User: The target is bacterial ferritin, with this sequence: MLKAPMIEKLNEQMNLELYSSLLYQQMSAWCSFNSFEGAAAFLRRHAQEEMTHMQRLFDYLTDTGSLPRINTVQSPVAEYASLDELFRVTYEHEQLITSKIK

The starting binder is a nanobody, numbered sequentially along its chain: EVQLVESGGGVVQPGGSLRLSCAASGFISSFVVMYWYRQAAGIERELIASIVGDEVLYYVDSVKGRFTISRDNSENTMYLQMNSLRAEDTGLYYCAKLKPSSGGFLSPNGDDNRVWGQGTLVTVSS

Computed backbone of the complex, before any changes:
């Protein structure tokens, strides 16, 4: 049986993975729209990986008797000035997520 | 402070091949875009290829089908395989990587968002 502080941390991490999945999916749409097909493929693959991570946390919570809670999800940024700017945002997001998992 | 060093340039006849390497002094995340540029005498640098992780992002039309960009599993070395070389491929070839923002800005003092190598010379002549 999980303790309440652990449940909160896992649920918070699950929501971070969900947002990351949606961010990469939105970015992939911008890339496809602008004919950057390699970038779109990269981001789509990573969106799926983040969804898989989210799903694992979701399942762990349910398997241990907790109700997962999906929070309000902010709309990801949909438009970028350039491919370089998009990947700068992507890298900074990865750094942010890594610092919060501690 | 990651430093990039190109190698593999040289003199080659038309139709020949060269493989350029770009060695990084430290780890470069698979999320960081890396680039090959070239510069012929008297001309602005031209982006010729770019890659993120193992996904190719771009080739300029003039090299498409002849050049192949790749990164190795360590993510510390990038390559440019150049086949069917032509006289117009002669120039100084640079690798570069996208630089993260510093202090919350996208560019510290201008438009240069790259870390550059020193360049390696490719000469295609008979």
């Amino acid at each position: 049986m999980l303790k309440a502080p652990m449940i909160e941390k896992l649920n918070e991490q699950m929501n971070l993975e969900l947002y990351s999945s949606l961010l990469y999916q939105q970015m992939s749409a911008w890339c496809s729209f602008n004919s950057f097909e390699g970038a779109a493929a990269f981001l789509r693959r990573h969106a799926q990986e983040e969804m898989t991570h989210m799903q694992r946390l979701f399942d762990y919570l349910t398997d241990t008797g907790s109700l997962p809670r999906i929070n309000t999800v902010q709309s990801p940024v949909a438009e970028y000035a350039s491919l370089d700017e998009l990947f700068r945002v992507t890298y900074e997001h990865e750094q942010l997520i890594t610092s919060k998992i501690k | 402070e990651v430093q990039l060093v190109e190698s593999g340039g040289g003199v080659v006849q038309p139709g020949g091949s060269l493989r350029l390497s770009c060695a990084a002094s430290g780890f470069i995340s698979s999320f960081v875009v890396m680039y090959w540029y070239r510069q012929a005498a008297g001309i602005e640098r031209e982006l010729i290829a770019s890659i993120v992780g193992d996904e190719v992002l771009y080739y300029v039309d003039s090299v498409k089908g002849r050049f192949t960009i790749s990164r190795d599993n360590s993510e510390n070395t990038m390559y440019l395989q150049m086949n069917s070389l032509r006289a117009e491929d002669t120039g100084l070839y640079y690798c570069a990587k996208l630089k993260p923002s510093s202090g919350g800005f996208l560019s510290p003092n201008g438009d240069d968002n790259r870390v550059w190598g020193q360049g390696t010379l490719v000469t295609v002549s008979s």

Reply: Nothing here is measured in a lab: the structures are predictions, and each effect is judged from the computed interface.

User: Would V to S at position 56 of the binder be a gain or a loss for binding?

Reply: A predicted loss. V56, in CDR2, only grazes the target's G38, yet the serine design cannot be placed reliably on ferritin. So faint a contact does not explain the drop.

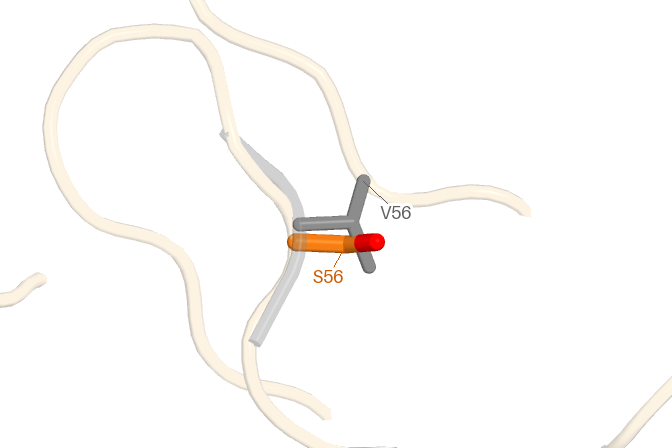
V to S at position 56, with the old side chain gray, the new one orange and no target residue (blue in other close-ups) near enough to draw. Throughout, dashed lines are the polar contacts of just the one model drawn; some don't hold up in repeat predictions, and the text doesn't count them.

User: Is the design with N to F at position 113 a stronger binder?

Reply: No, it is predicted to bind about as well, so the parent sequence stays. In CDR3, phenylalanine rests against the target's R88, which asparagine only brushes. Meanwhile the binder's L98 loses its packing against the target's D84, and the changes may cancel.

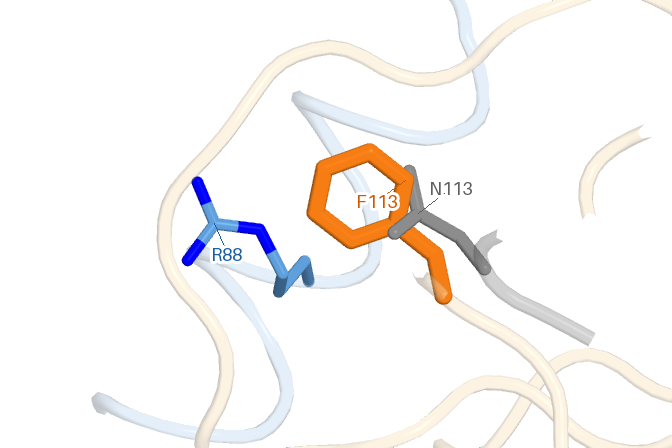
N to F at position 113, beside the target's R88.

User: Do S to K at position 30, V to L at 52 and L to Y at 106 improve on the parent sequence?

Reply: No, they are a large predicted step backward, with no dependable binding arrangement. In the parent, V52 sits against the target's F42 and F87, while the binder's S30 and L106 hardly reach ferritin. Leucine may crowd those rings, though its effect is not isolated.

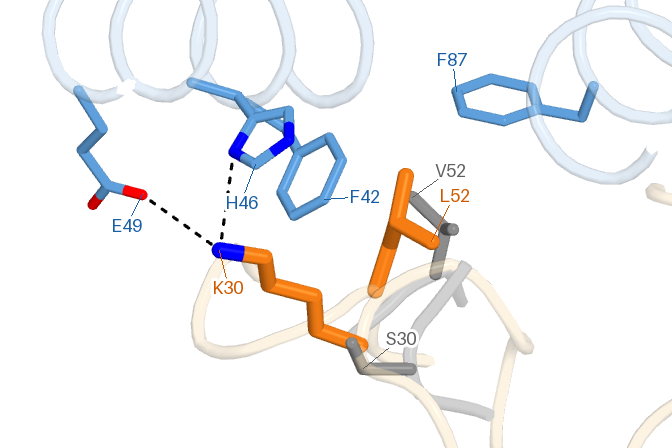
S to K at position 30 and V to L at 52, with the target's F42, H46, E49 and F87.

User: Should the combination of F to Y at position 31, L to F at 98 and L to E at 106 be avoided?

Reply: Yes, predicted binding drops, and the binder's placement becomes uncertain. The parent's F31 nestles among the target's Y24, F42, H46, T90 and E94, and its L98 meets the target's D84, F87 and R88. Larger side chains may fit poorly there, or glutamate at 106 may repel the target's nearby E85.

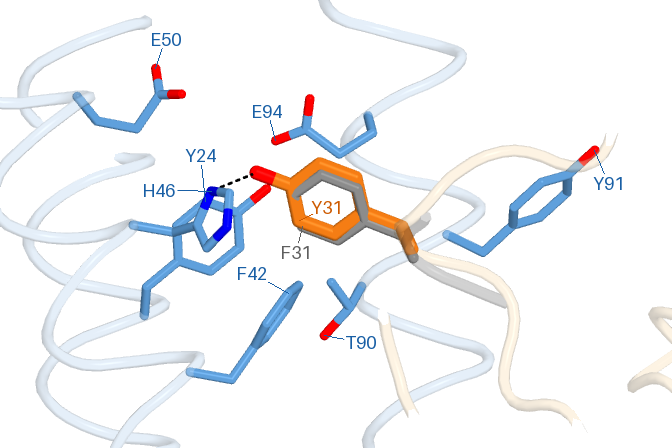
F to Y at position 31, among target residues including Y24, F42, H46 and E94.

User: Say what Y to I at position 35, G to L at 53 and D to W at 54 do to the interaction.

Reply: They loosen the predicted interaction greatly, leaving no trustworthy complex. The binder gives up the groups that hydrogen-bond to the target's D84 (from Y35) and form a salt bridge with its R45 (from D54). Leucine also adds bulk where glycine skims the target's F42. Any of these could contribute.

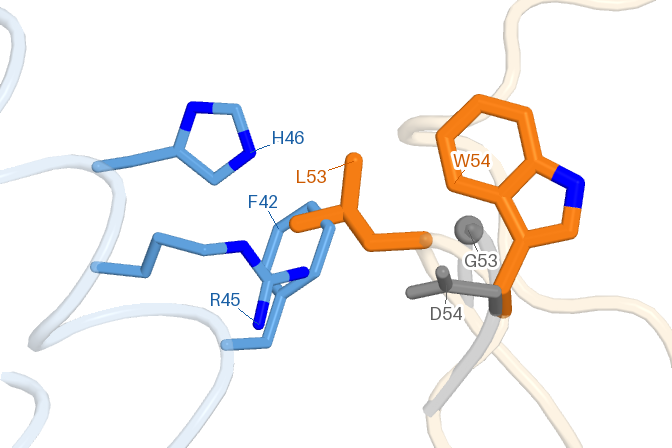
G to L at position 53 and D to W at 54, overlaid on the parent's pose near the target's F42, R45 and H46.

User: Hypothetically, would F to Y at position 31 alone make this binder worse or better?

Reply: Worse, by prediction, and its position on ferritin is unresolved. The only addition is a hydroxyl, which suggests that the pocket lined by the target's Y24, F42 and H46 accepts extra length or polarity poorly.

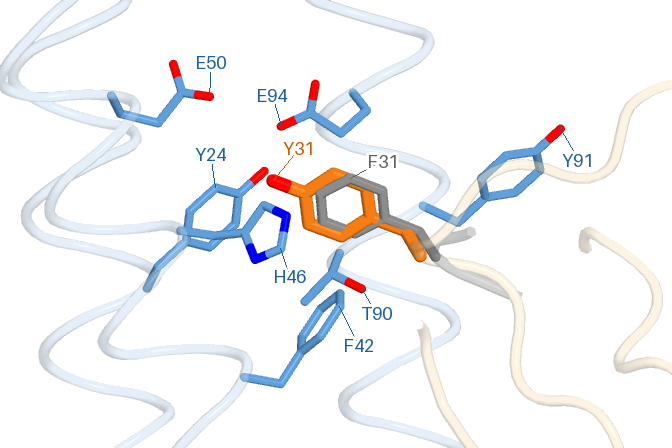
F to Y at position 31, with target residues including F42, H46, E50 and E94.

User: Would F to V at position 31 be a gain or a loss?

Reply: A predicted gain, and this becomes the parent sequence. Valine no longer reaches the target's Y24 but keeps its F42, H46, T90 and E94. The binder's S29 trades packing against the target's Y91 for a hydrogen bond to its E94, and the binder's S101 adds a backbone hydrogen bond to the target's E92. Some packing by the binder's L57 and L98 is lost. A smaller nonpolar residue may let the loops settle differently.

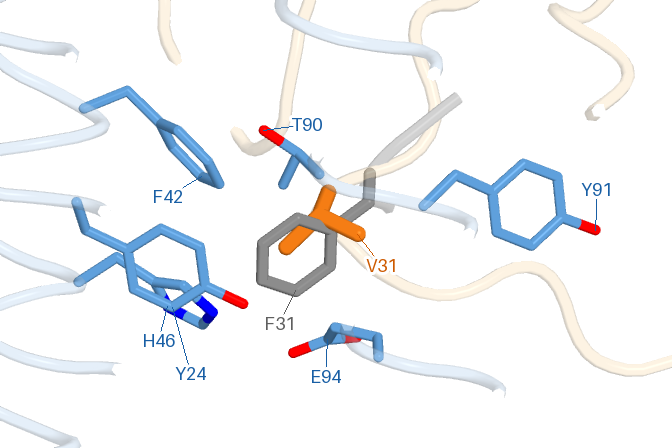
F to V at position 31, among the target's Y24, F42, H46, T90, Y91 and E94.

User: Is the design with S to N at position 29, L to F at 57 and F to P at 105 a stronger binder?

Reply: No, it is predicted to be weaker, and its contacts cannot be read reliably. The parent's S29 hydrogen-bonds to the target's E94, its L57 lies against the target's G38 and A39, and its F105 has no steady partner. A rigid ring at 57 may fit badly so close to the target's helix, but the cause is not isolated.

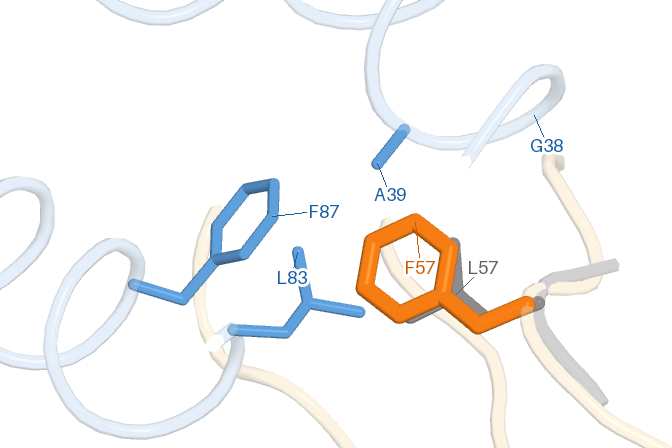
L to F at position 57, near the target's G38, A39, L83 and F87.

User: Are L to Y at position 57, S to D at 101 and F to Y at 105 an improvement over the parent sequence?

Reply: No, the prediction is a big step backward, without a credible docked structure. The parent's S101 hydrogen-bonds to the target's E92, so aspartate could bring like charges together. Tyrosine at 57 may also be too bulky against the target's G38 and A39.

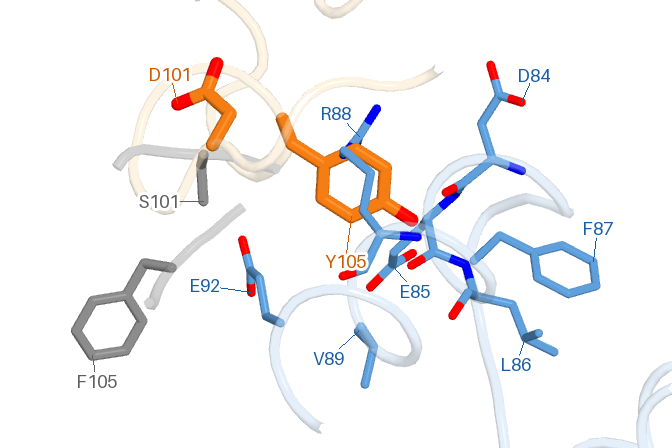
F to Y at position 105 and S to D at 101, overlaid on the parent's pose near target residues including E85, R88 and E92.

User: Should the combination of E to D at position 55, S to F at 101 and F to P at 105 be avoided?

Reply: No, it boosts predicted binding greatly, and all three replacements enter the parent sequence. The shorter D55 keeps the salt bridge to the target's R45 and still leans on its F42, though no longer on its G38. F101 lies against the target's E92 in place of serine's hydrogen bonds, and P105 just reaches the target's R88.

Elsewhere, the binder's S29 loses its hydrogen bond to the target's E94, and the binder's D54 loses its salt bridge to R45. New packing and a stiffer CDR3 may outweigh these losses, but no single replacement can take the credit.

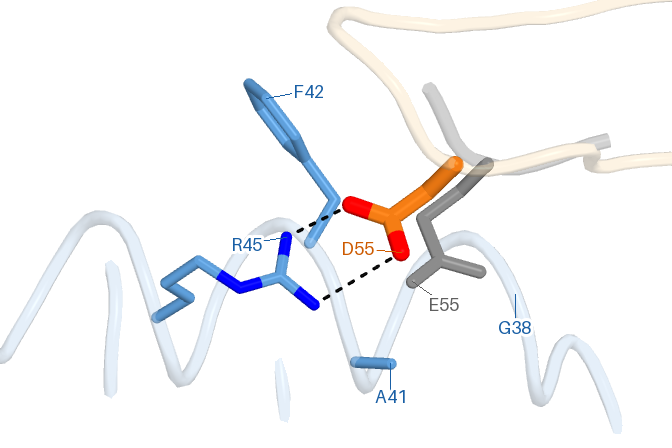
E to D at position 55, with the target's G38, A41, F42 and R45.

User: Say what V to A at position 52, G to R at 104 and L to Y at 106 do to the interaction.

Reply: They loosen it sharply in the prediction, and no clear binding mode remains. Alanine offers the target's F42 and F87 less surface than valine. In this parent, G104 makes a backbone hydrogen bond to the target's R88, and L106 covers the target's D84, E85 and R88. Arginine might repel R88, and tyrosine might upset the loop's fit.

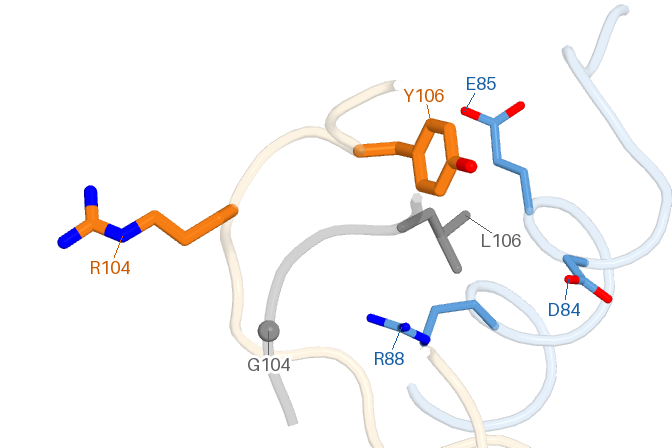
L to Y at position 106 and G to R at 104, overlaid on the parent's pose beside the target's D84, E85 and R88.

User: Hypothetically, would V to I at position 33, F to H at 101 and R to H at 114 make binding worse or better?

Reply: Much worse, as modelled. I33 still meets the target's F87, and H101 even adds hydrogen bonds to the target's E92 and packing against its R88. However, H114 scarcely reaches the target's D84, with which arginine forms a salt bridge. Losing that charge pair to a shorter, mostly neutral residue is a plausible cause.

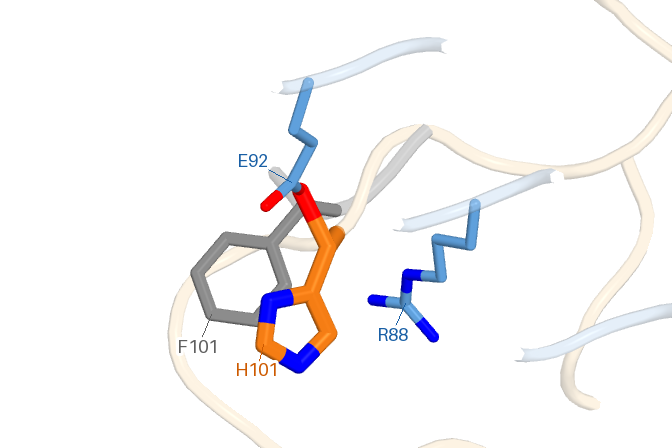
F to H at position 101, beside the target's R88 and E92.

User: Would S to E at position 30, V to F at 31 and G to S at 110 be a gain or a loss?

Reply: A computed gain, making this the parent sequence. F31 again reaches the target's Y24, while E30 only brushes the target's F42 and H46, and S110 its D84. Packing against the target's Y91 passes from the binder's P100 to its S29. Valine beats phenylalanine in the starting sequence, so either the preference at 31 depends on its surroundings or the other replacements supply the gain. The contacts do not settle which.

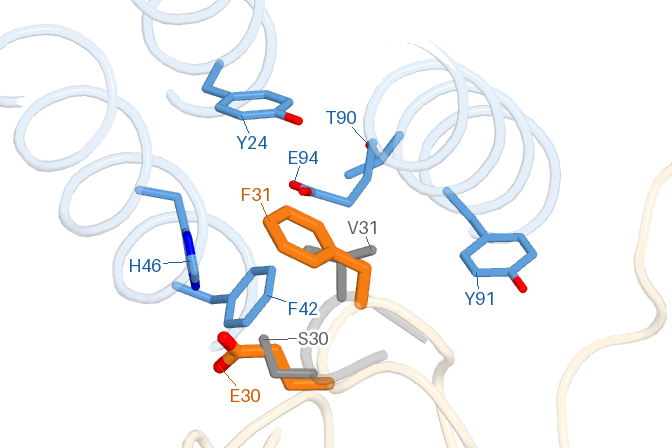
V to F at position 31 and S to E at 30, with target residues including Y24, F42, H46 and Y91.

User: Is the design with S to Q at position 29, K to P at 99 and P to G at 100 a stronger binder?

Reply: No, it is expected to be weaker. Q29 stays against the target's Y91 and adds a hydrogen bond to its Q95, and the binder's E30 gains one to the target's H46, so the contacts do not explain the loss. The parent's K99 and P100 only skim the target's R88, but moving a proline and adding a flexible glycine could disturb the shape of CDR3.

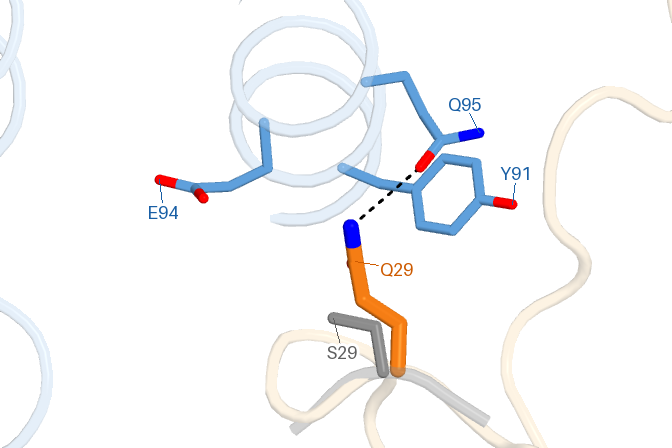
S to Q at position 29, near the target's Y91, E94 and Q95.

User: Is V to S at position 33 an improvement over the parent sequence?

Reply: No, it is a major step backward in predicted binding. Valine presses against the target's F87, whereas the small, polar serine hardly meets that ring. As this is the only replacement, it suggests that nonpolar packing here matters greatly.

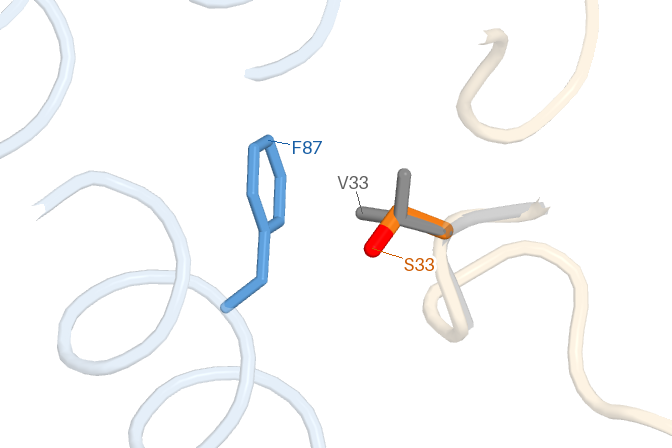
V to S at position 33, beside the target's F87.

User: Should the combination of F to Y at position 31, D to N at 55 and K to Q at 99 be avoided?

Reply: Yes, modelled binding falls. Y31 adds hydrogen bonds to the target's H46 and E94, but N55 reduces the salt bridge with the target's R45 to a hydrogen bond, and Q99 makes no lasting contact. The binder also loses F101's packing against the target's E92 and N113's hydrogen bond to the target's D84. The missing charge may matter, as may tyrosine, which also fares worse alone.

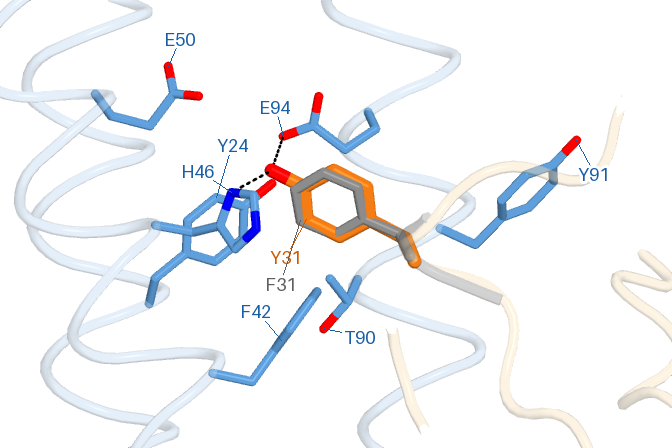
F to Y at position 31, surrounded by target residues including Y24, H46, Y91 and E94.

User: Say what Y to T at position 35, L to I at 57 and L to K at 98 do to the interaction.

Reply: They are predicted to loosen it severely, and the new contacts are uncertain. The parent's L98 rests on the target's D84 and F87, so lysine could put a charge beside a nonpolar ring. Isoleucine changes the shape offered to the target's G38 and A39, and threonine replaces a tyrosine that now only grazes D84. Their effects cannot be separated.

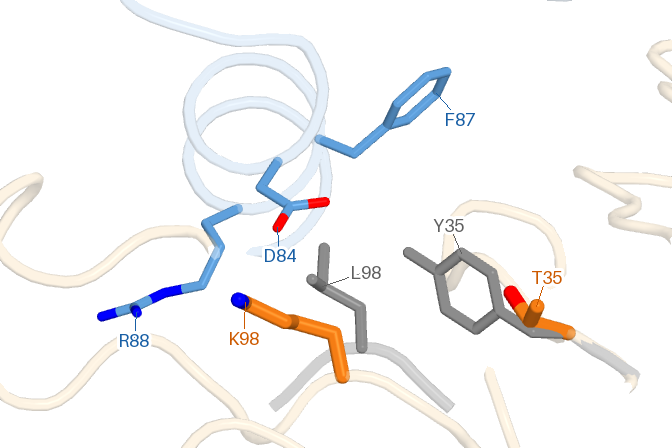
L to K at position 98 and Y to T at 35, overlaid on the parent's pose near the target's D84, F87 and R88.

User: Hypothetically, would E to S at position 30, L to Y at 57 and L to Y at 98 make binding worse or better?

Reply: Far worse, according to the prediction, which finds no convincing fit. The parent's E30 touches ferritin only lightly, but its L57 fits against the target's G38 and A39, and its L98 against the target's D84 and F87. Tyrosine may be too large at either site.

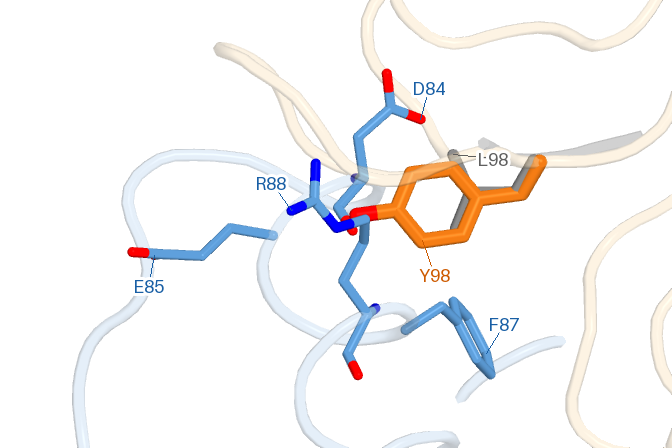
L to Y at position 98, with the target's D84, E85, F87 and R88.

User: Which design ranks best overall, and what does this target want from a binder?

Reply: The best, predicted to bind far better than the start, is: EVQLVESGGGVVQPGGSLRLSCAASGFISEFVVMYWYRQAAGIERELIASIVGDDVLYYVDSVKGRFTISRDNSENTMYLQMNSLRAEDTGLYYCAKLKPFSGGPLSPNSDDNRVWGQGTLVTVSS

It carries S to E at position 30, E to D at 55, S to F at 101, F to P at 105 and G to S at 110.

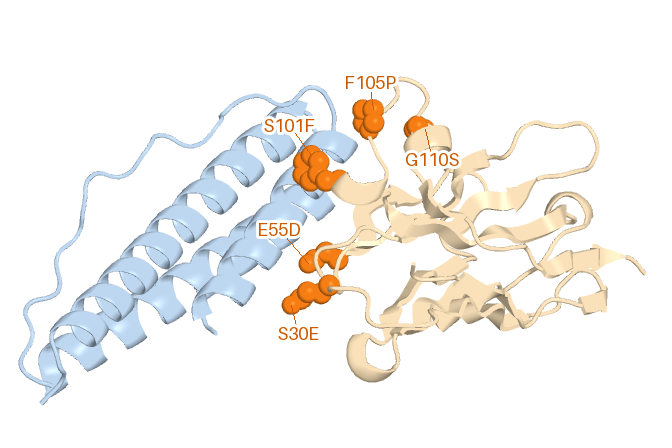
The whole final complex, with ferritin pale blue, the binder pale orange and side chains that differ from the start as orange spheres.

The predictions favor close nonpolar packing against ferritin's helices. The binder's V33, V52 and L98 surround the target's F87, with V52 also meeting its F42. The binder's L57 covers the target's G38 and A39, and the binder's S29 and V32 meet the target's Y91. Position 31 suits phenylalanine or valine, perhaps depending on the rest of the sequence.

Around this core, they favor complementary charges: aspartate at 55 for the target's R45, and arginine at 114 for its D84, which the binder's N113 also hydrogen-bonds. In CDR3, they favor F101, G104 and L106 gathered around the target's R88, with proline at 105.

They argue most directly against tyrosine at 31 and serine at 33 or 56, each unfavorable alone. Less certainly, because these replacements come in groups, they disfavor rings at 57 or 98, resizing 52, replacing leucine at 106 and removing the charge at 55 or 114, even in designs that gain hydrogen bonds.